# Side-chain swaps in an antibody against exodeoxyribonuclease VII small subunit

The target was the exodeoxyribonuclease VII small subunit from Oscillospiraceae.

Target sequence: MRYNMSSELTIEELTAKLKSQLAKLEDNSIPLNEAMEVYREAAITLEQCYDSLDKAKGHLSDINEEIDKLRMKRDEL

Starting antibody Fv, numbered sequentially along each chain: VH: EVQLVESGGGLVQPGGSLRLSCAASGFNVSYRSMSWVRQAPGKGLEWVATIPLIGGKAYYLDSVKGRFTISRDSSKNTLYLQMNSLRAEDTAVYYCAPGNNSGFAYWGQGTLVTVSS VL: DIQMTQSPSSLSASVGDRVTITCKASQNINKYLAWYQQKPGKAPKTLIYLASNLQTGVPSRFSGSGSGTDFTLTISSLQPEDFATYFCLQAYNYPWTFGQGTKVEIK

Co-folded model of the target and the binder:
């Protein structure tokens, strides 16, 4: 099975998707029903962006804690 | 890991009030559309209210509109349902659930509200 | 308001059977349909979102199909742990509405 990085979009991919969706909403020529559909999809994409960012911040916090522990151990030597 | 813990249910007389709380962890309630869904004893599921991520207003089931208020407190990562002028037909288990047009991803275990004389 | 009608209301089937539950919307809801499983005394569990996407951690014997007004949940090979009540939800327009439920019993 060749399913490497494909089940979750990256924050970069999600951001690009959101920008594309917003560009469609800025087009005054699309019908109302189509605009509502794009809006529903954009709201879903935006929540995915926030989830991806929140996970990234959590990982950085964990790494920073380990760096601080190493610094404290060095200072004790 | 996502956890949702509802609380504030109990026994109350008709015309009374309760405030339900839903303490969330593993995600931020301010960055999700959040809902309350209820289930009367022996009955099916019923959507009650949603506070969307985008937009300025909450949406309510018609029979609770004007009596119930959904809100969130980002500093406590908590969703609330203020229930006023309670009626016998409001008796149900109340679930907290994040969800948007794709449906509800996670569910709490619920809190029981009983409205009885 | 959009009404969701599930069929059948209940069924009995044997382990290994293919089970099909349908949900019909009173108007076009595009793909904005989800499926839930609920066991007695427990909260609902999400199975399928946006008509056909399998929620993380849900066994692959569950699948969803359909769009517009007619939707199907399929269990390809029924297992003893699949005894439950199943609900569909439309989240297309407010008020969001559930089907009445389908109770599945294992013989």
């Amino acid at each position: 099975m060749r399913y490497n990085m494909s089940s979750e979009l990256t924050i970069e991919e999600l951001t690009a998707k959101l920008k594309s969706q917003l560009a469609k909403l800025e087009d005054n020529s699309i019908p109302l029903n189509e605009a509502m559909e794009v809006y529903r999809e954009a709201a879903i994409t935006l929540e995915q962006c926030y989830d991806s960012l929140d996970k990234a911040k959590g990982h950085l916090s964990d790494i920073n804690e380990e760096i601080d522990k190493l610094r404290m151990k060095r200072d004790e030597l | 890991e996502v956890q949702l813990v509802e609380s504030g249910g109990g026994l109350v007389q008709p015309g009374g009030s309760l405030r339900l709380s839903c303490a969330a962890s593993g995600f931020n309630v301010s960055y999700r559309s959040m809902s309350w869904v209820r289930q009367a004893p022996g009955k099916g599921l019923e959507w009650v209210a949603t506070i969307p991520l985008i937009g300025g207003k909450a949406y309510y089931l018609d029979s609770v509109k004007g009596r119930f208020t959904i809100s969130r407190d980002s500093s406590k990562n908590t969703l609330y349902l203020q229930m006023n002028s309670l009626r016998a037909e409001d008796t149900a288990v109340y679930y907290c659930a994040p969800g948007n047009n794709s449906g509800f991803a996670y569910w709490g275990q619920g809190t029981l509200v009983t409205v009885s004389s | 308001d959009i009404q969701m009608t599930q069929s059948p209301s209940s069924l009995s089937a044997s382990v290994g059977d293919r089970v099909t539950i349908t949900c019909k919307a009173s108007q076009n809801i595009n793909k904005y349909l989800a499926w839930y499983q609920q066991k007695p005394g427990k909260a609902p569990k999400t199975l399928i979102y946006l008509a056909s996407n399998l929620q993380t951690g849900v066994p692959s014997r569950f699948s969803g199909s359909g769009s517009g007004t007619d939707f199907t949940l399929t269990i390809s090979s029924l297992q003893p742990e699949d005894f439950a009540t199943y609900f569909c939800l439309q989240a297309y327009n407010y008020p969001w509405t559930f089907g009445q439920g389908t109770k599945v019993e294992i013989k």

All structures and binding effects described here were computed, and none was measured.

## Mutant 1: heavy-chain S33R and light-chain Y32R

Heavy-chain Ser33, in CDR-H1, hydrogen-bonded to target Glu47 through both backbone and side chain. Light-chain Tyr32, in CDR-L1, hydrogen-bonded to target Glu37 and Glu41 and lay against Glu37 and Arg40.

Replacing both with arginine brought a large predicted loss, and the starting design remained the incumbent, the best so far. The mutant could not be placed reliably on the target. Arginine can pair with glutamate, but its length may not have suited these sites. Either swap could have been responsible.

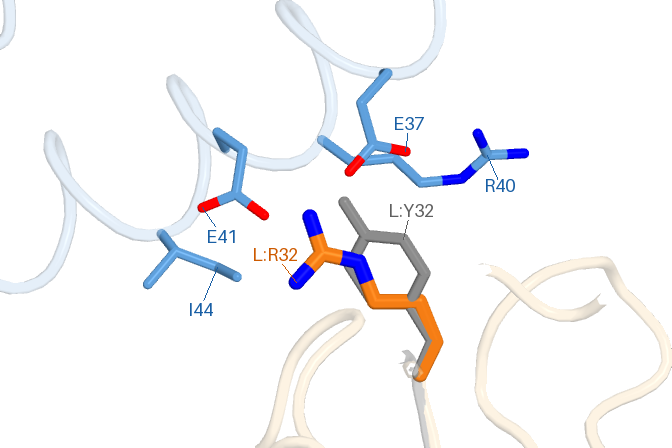
Light-chain Y32R is overlaid on the earlier pose, with the old side chain gray, the new one orange, and target Glu37, Arg40, Glu41 and Ile44 blue. These views use one predicted model apiece and draw its polar contacts as dashes; only those that persist from model to model count as bonds in the text.

## Mutant 2: light-chain N93D

Light-chain Asn93, in CDR-L3, made a hydrogen bond to target Arg40.

The predicted effect was neutral, so the incumbent stayed. Aspartate formed a salt bridge with the same arginine. The cost of pulling a charged group out of water may have cancelled the added attraction.

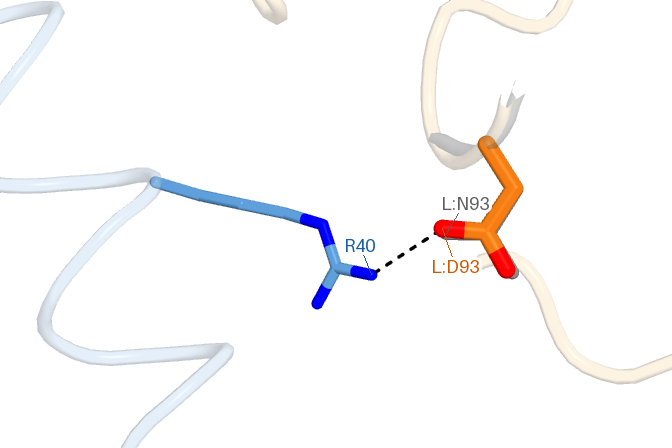
Light-chain N93D is shown beside target Arg40, with the old binder overlaid on the new pose.

## Mutant 3: heavy-chain R32T

Heavy-chain Arg32, in CDR-H1, rested against target Glu47 and formed a salt bridge with Asp51.

The mutant ranked far lower and was dropped. No dependable binding pose emerged. Threonine is short and neutral, so it probably supplied neither the reach nor the charge that suited this acidic patch.

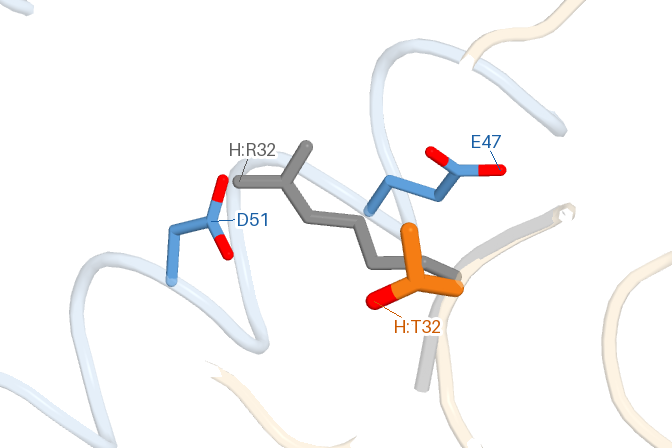
Heavy-chain R32T is overlaid on the earlier pose near target Glu47 and Asp51.

## Mutant 4: heavy-chain S102D

Heavy-chain Ser102, in CDR-H3, only grazed target Ile44.

Predicted binding was essentially unchanged, and the swap was not kept. Aspartate packed against Ile44 and made a salt bridge and a backbone hydrogen bond with target Arg2, while light-chain Gln55 and Thr56 reached target Arg2 and Tyr3, respectively. However, the new negative charge sat near target Glu47, which also lost its packing with heavy-chain Asn100. These effects plausibly offset each other.

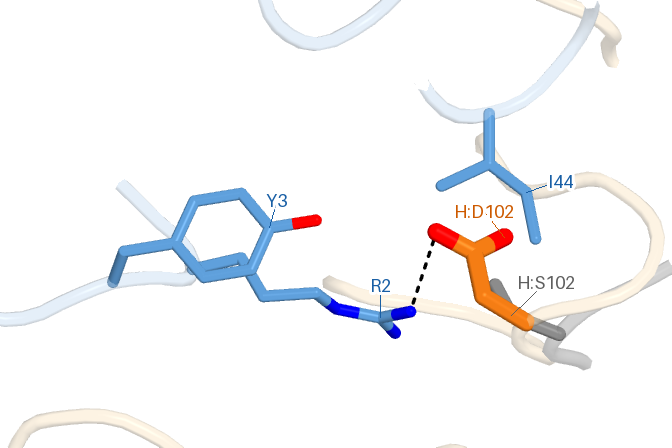
Heavy-chain S102D is shown with target Arg2, Tyr3 and Ile44.

## Mutant 5: heavy-chain N101P

Heavy-chain Asn101, in CDR-H3, leaned against target Arg40.

Proline was predicted to improve binding, and this mutant became the incumbent. The ring preserved the Arg40 contact and also met target Ile44. A nonpolar side chain likely suited the isoleucine better than an amide did, and proline may also have steadied the loop.

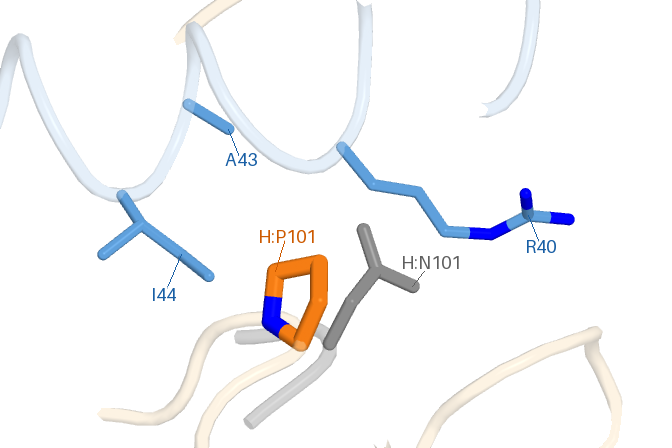
Heavy-chain N101P is shown with target Arg40, Ala43 and Ile44.

## Mutant 6: heavy-chain L53Y with light-chain L50F and L54W

Heavy-chain Leu53, in CDR-H2, packed against target Leu46 and Tyr50. In CDR-L2, light-chain Leu50 touched target Ile44, and Leu54 brushed target Asn4.

The predicted effect was strongly negative, leaving the incumbent in place. The model found no convincing pose. Aromatic rings might have crowded spaces that fitted leucine, but the swaps could not be judged separately.

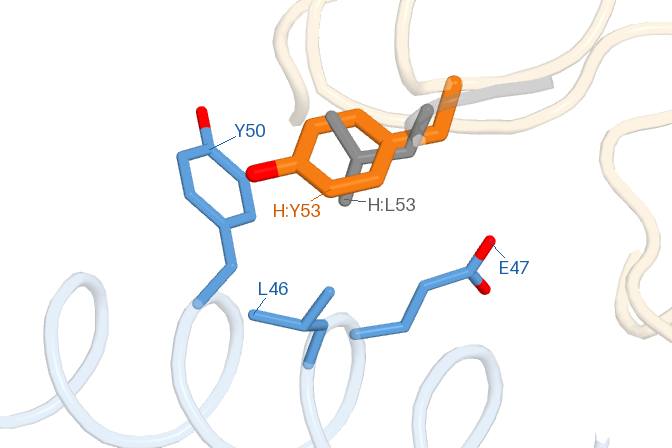
Heavy-chain L53Y is shown with target Leu46, Glu47 and Tyr50.

## Mutant 7: light-chain Y32N

This swap changed only light-chain Tyr32, which bonded to target Glu37 and Glu41 and packed against Glu37 and Arg40.

Asparagine was predicted to impair binding severely and was discarded. The complex had no trustworthy pose. Although asparagine can donate hydrogen bonds, it probably lacked the length and broad surface to engage these residues together.

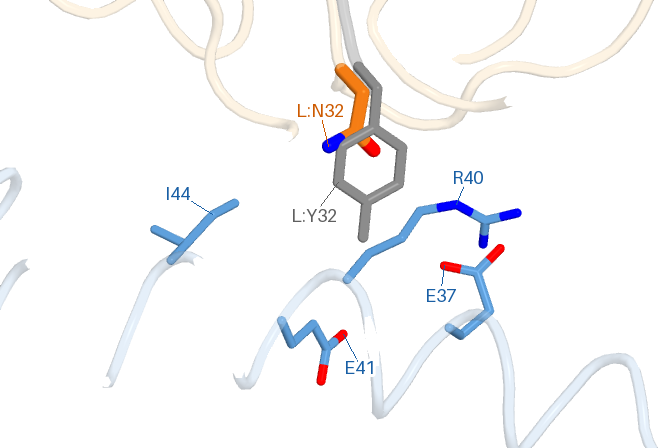
Light-chain Y32N is shown with target Glu37, Arg40, Glu41 and Ile44.

## Mutant 8: heavy-chain K57N and G103A with light-chain N30R

Heavy-chain Lys57 in CDR-H2 and Gly103 in CDR-H3 had no lasting target contact. Light-chain Asn30, in CDR-L1, hydrogen-bonded to target Glu37.

The combination ranked far below the incumbent, and none of it was retained. Its placement on the target was uncertain. Losing the asparagine's bond or restricting the loop at the glycine could have mattered, but the cause remained unresolved.

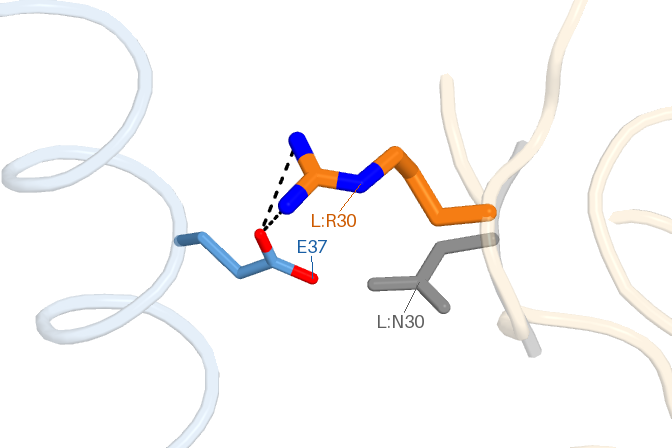
Light-chain N30R is shown with target Glu37.

## Mutant 9: heavy-chain L53H and light-chain Y32K

Heavy-chain Leu53 sat against target Leu46 and Tyr50, while light-chain Tyr32 engaged target Glu37, Arg40 and Glu41.

A large predicted loss followed, so the incumbent stood. Again there was no reliable pose. Histidine brought polarity to a hydrophobic contact, and lysine removed the tyrosine's ring and hydroxyl. Given mutant 7, losing the tyrosine might have been enough by itself.

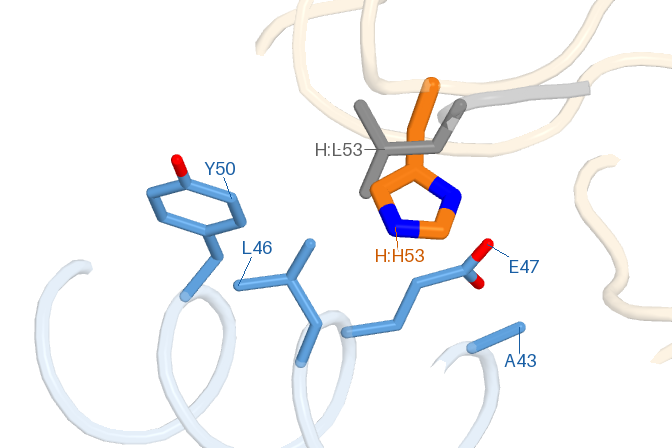
Heavy-chain L53H is overlaid on the earlier pose near target Ala43, Leu46, Glu47 and Tyr50.

## Mutant 10: heavy-chain Y31T and A105K

Heavy-chain Tyr31, in CDR-H1, packed against target Tyr50. Heavy-chain Ala105, in CDR-H3, had no consistent partner on the target.

The pair gave a predicted gain, and both swaps entered the incumbent. Threonine kept the Tyr50 contact, and lysine formed a salt bridge with target Asp51. Heavy-chain Arg32 also gained packing with Tyr50 and a salt bridge to target Asp54. Added positive charge may have suited this acidic stretch, and the smaller threonine may have made room for Arg32, but neither swap was tested alone.

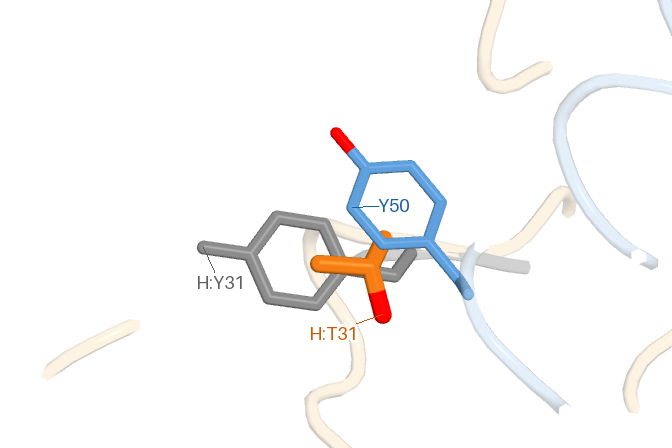
Heavy-chain Y31T is shown with target Tyr50.

## Mutant 11: heavy-chain N100Q and light-chain L50H

Heavy-chain Asn100, in CDR-H3, hydrogen-bonded to target Glu47 and packed against it and Ile44. Light-chain Leu50 also rested on Ile44.

These swaps were predicted to impair binding greatly and were set aside. Glutamine held on to Glu47 but lost Ile44, which histidine scarcely reached. Light-chain Lys31 lost its salt bridge to target Glu41, although heavy-chain Arg32 gained packing with target Asp51. Uncovering the hydrophobic Ile44 was a plausible cost, to which both swaps may have contributed.

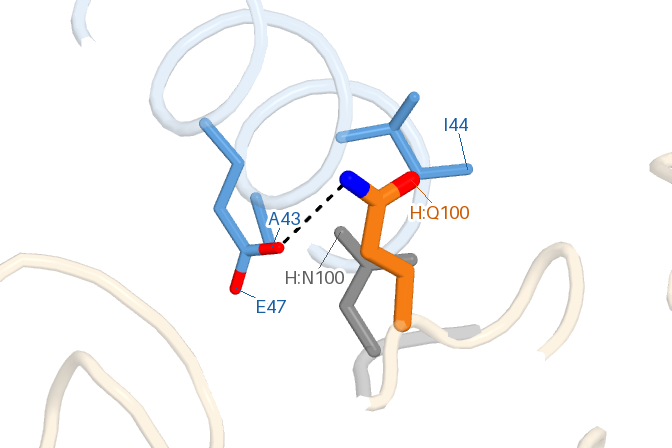
Heavy-chain N100Q is shown with target Ala43, Ile44 and Glu47.

## Mutant 12: heavy-chain P52N and G55L

In CDR-H2, heavy-chain Pro52 made no stable target contact, and Gly55 just skimmed target Tyr39.

The mutant ranked about level with the incumbent and did not replace it. Asparagine hydrogen-bonded to Tyr39, and leucine packed against it. Heavy-chain Ile54 and Pro101 picked up target Ala42 and Ala43, respectively. Meanwhile, target Glu47 lost its hydrogen bonds with heavy-chain Ser33 and its packing with Leu53. The binder seemed to have traded one foothold for another.

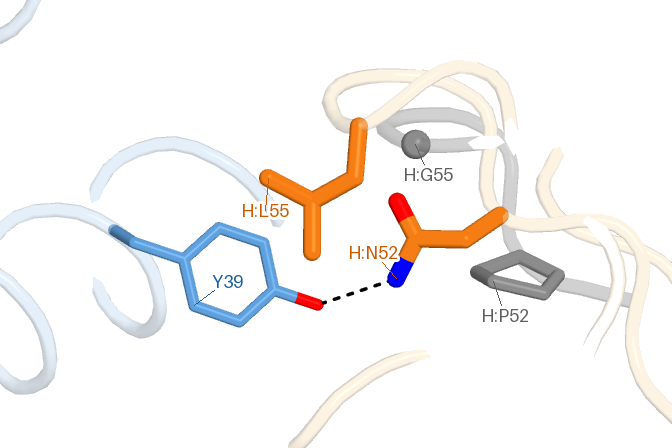
Heavy-chain P52N and G55L are shown with target Tyr39.

## Mutant 13: heavy-chain P52N, I54L and G55L

This mutant repeated the previous swaps and also changed heavy-chain Ile54, which in the incumbent packed against target Tyr39, Ala43 and Leu46.

The predicted effect was positive, and all three swaps were carried forward. Heavy-chain Leu54 kept the isoleucine's partners, added target Ala42 and Leu70, and made a backbone hydrogen bond to target Arg71. Heavy-chain Leu55 packed against target Tyr39, Leu70 and Leu77, while Asn52 bonded to Tyr39. Heavy-chain Pro101 gained target Ala43. Heavy-chain Leu53 again lost target Glu47, but Ser33 kept its bonds.

Only I54L separated this mutant from mutant 12, so it made the difference in this background. Leucine branches farther from the backbone than isoleucine, which may have let the loop settle into a larger hydrophobic patch.

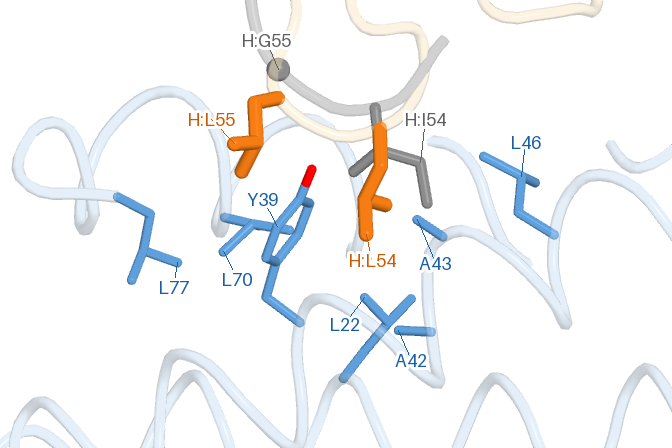
Heavy-chain I54L and G55L are shown with target Leu22, Tyr39, Ala42, Ala43, Leu46, Leu70 and Leu77, with the old binder overlaid on the new pose.

## Mutant 14: light-chain N30H

Light-chain Asn30 supplied a hydrogen bond to target Glu37.

Histidine ranked lower, and asparagine stayed. The new side chain made no persistent target contact, which suggested that its bulkier ring could not reproduce the amide's bonding geometry.

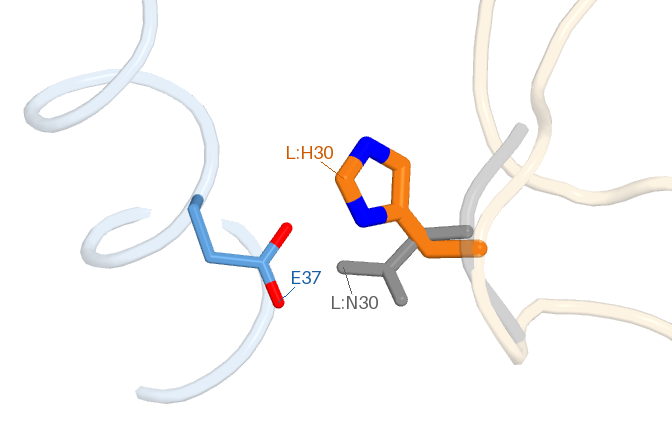
Light-chain N30H is shown with target Glu37.

## Mutant 15: light-chain Y92D

Light-chain Tyr92, in CDR-L3, packed against target Arg40 and hydrogen-bonded to it through the backbone.

The result was a predicted loss, so the swap was rejected. Aspartate preserved both interactions and added a salt bridge to Arg40, so the contacts did not explain the outcome. The ring may have offered more than the charge could replace.

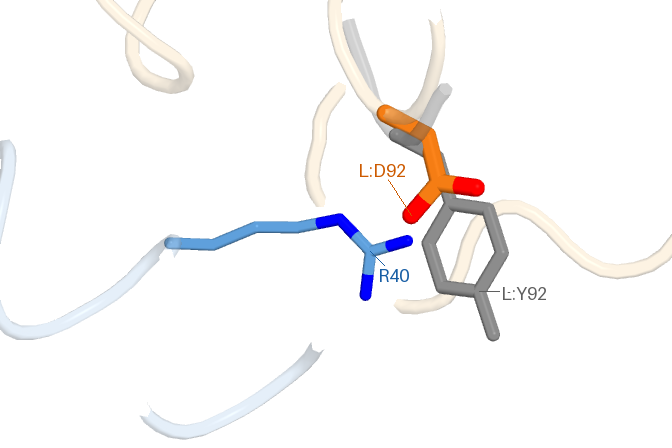
Light-chain Y92D is shown with target Arg40.

## Mutant 16: light-chain Y32V

Light-chain Tyr32 still bonded to target Glu37 and Glu41 and lay alongside Arg40.

Valine ranked far lower, and the incumbent was unchanged. No credible pose was found. Like asparagine, valine was probably too short to span this site, and its side chain could not form hydrogen bonds.

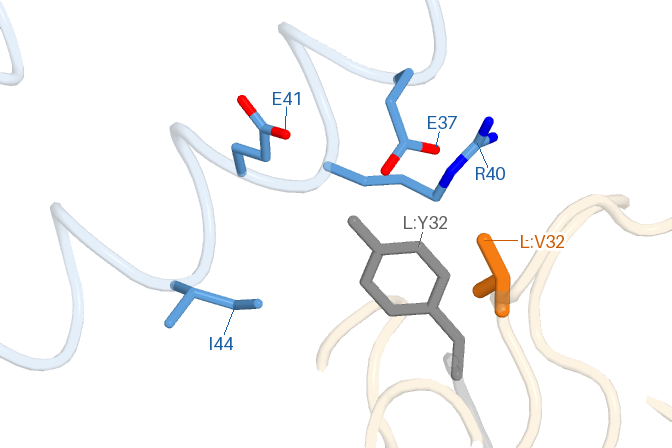
Light-chain Y32V is shown with target Glu37, Arg40, Glu41 and Ile44.

## Mutant 17: heavy-chain Y59D with light-chain Y32W and N93P

Heavy-chain Tyr59, in CDR-H2, hydrogen-bonded to the backbone of target Leu77. Light-chain Tyr32 bonded to target Glu37 and Glu41, and Asn93 to target Arg40.

Together the swaps had a strongly negative predicted effect, and none was kept. Aspartate lost contact with the target, and proline hardly reached Arg40. Tryptophan packed against target Glu37, Arg40, Glu41 and Ile44 and bonded to Glu37, but no longer to Glu41. Heavy-chain Asn100 and Pro101 both lost Ile44. The larger ring may have displaced them, though the missing hydrogen bonds could also explain the loss.

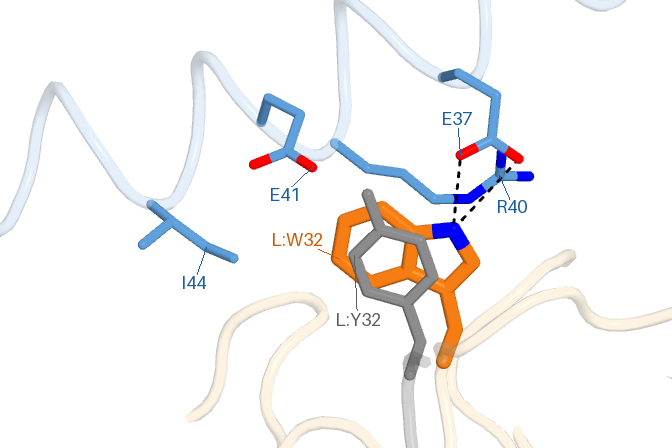
Light-chain Y32W is shown with target Glu37, Arg40, Glu41 and Ile44.

## The best design and what the target favored

Mutant 13 was the best overall. It carried heavy-chain Y31T, P52N, I54L, G55L, N101P and A105K with the original light chain, and it ranked far higher than the start, with a confidently predicted interface.

Final sequence: VH: EVQLVESGGGLVQPGGSLRLSCAASGFNVSTRSMSWVRQAPGKGLEWVATINLLLGKAYYLDSVKGRFTISRDSSKNTLYLQMNSLRAEDTAVYYCAPGNPSGFKYWGQGTLVTVSS VL: DIQMTQSPSSLSASVGDRVTITCKASQNINKYLAWYQQKPGKAPKTLIYLASNLQTGVPSRFSGSGSGTDFTLTISSLQPEDFATYFCLQAYNYPWTFGQGTKVEIK

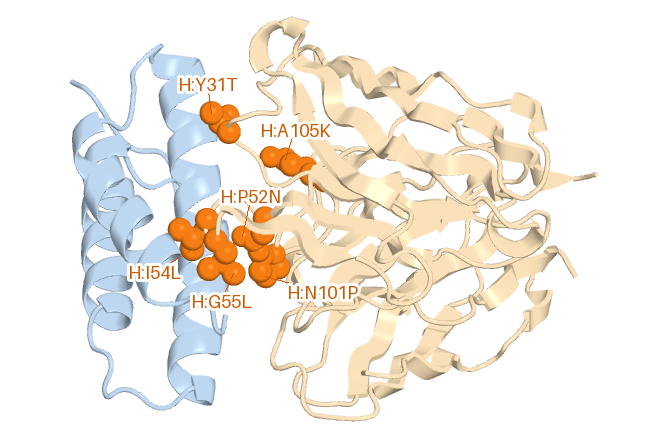
The whole final complex is shown with the target pale blue, the binder pale orange, and side chains that differ from the start as orange spheres.

The predictions favored nonpolar side chains over the target's hydrophobic surface. Leucines at heavy-chain positions 53 to 55 covered target Tyr39, Ala42, Ala43, Leu46, Tyr50, Leu70 and Leu77, with heavy-chain Asn52 bonding to Tyr39. Heavy-chain Pro101 and light-chain Leu50 covered target Ile44.

At target Asp51 and Asp54, they favored long, positive side chains, chiefly heavy-chain Arg32, joined at Asp51 by Lys105. Target Glu47 took hydrogen bonds from the small, neutral heavy-chain Ser33 and Asn100.

Around target Glu37, Arg40 and Glu41, they favored the original light-chain residues: Asn30 for its amide, Lys31 for its charge, Tyr92 for its ring, and especially Tyr32 for its ring and hydroxyl. Every mutant that replaced Tyr32 had a large predicted loss.

The predictions argued against shortening heavy-chain Arg32 or light-chain Tyr32 and, less directly, against uncovering target Ile44 or putting rings at heavy-chain position 53. They also gave no reason to add aspartate merely to pair with a target arginine, since each such salt bridge left predicted binding unchanged or weaker.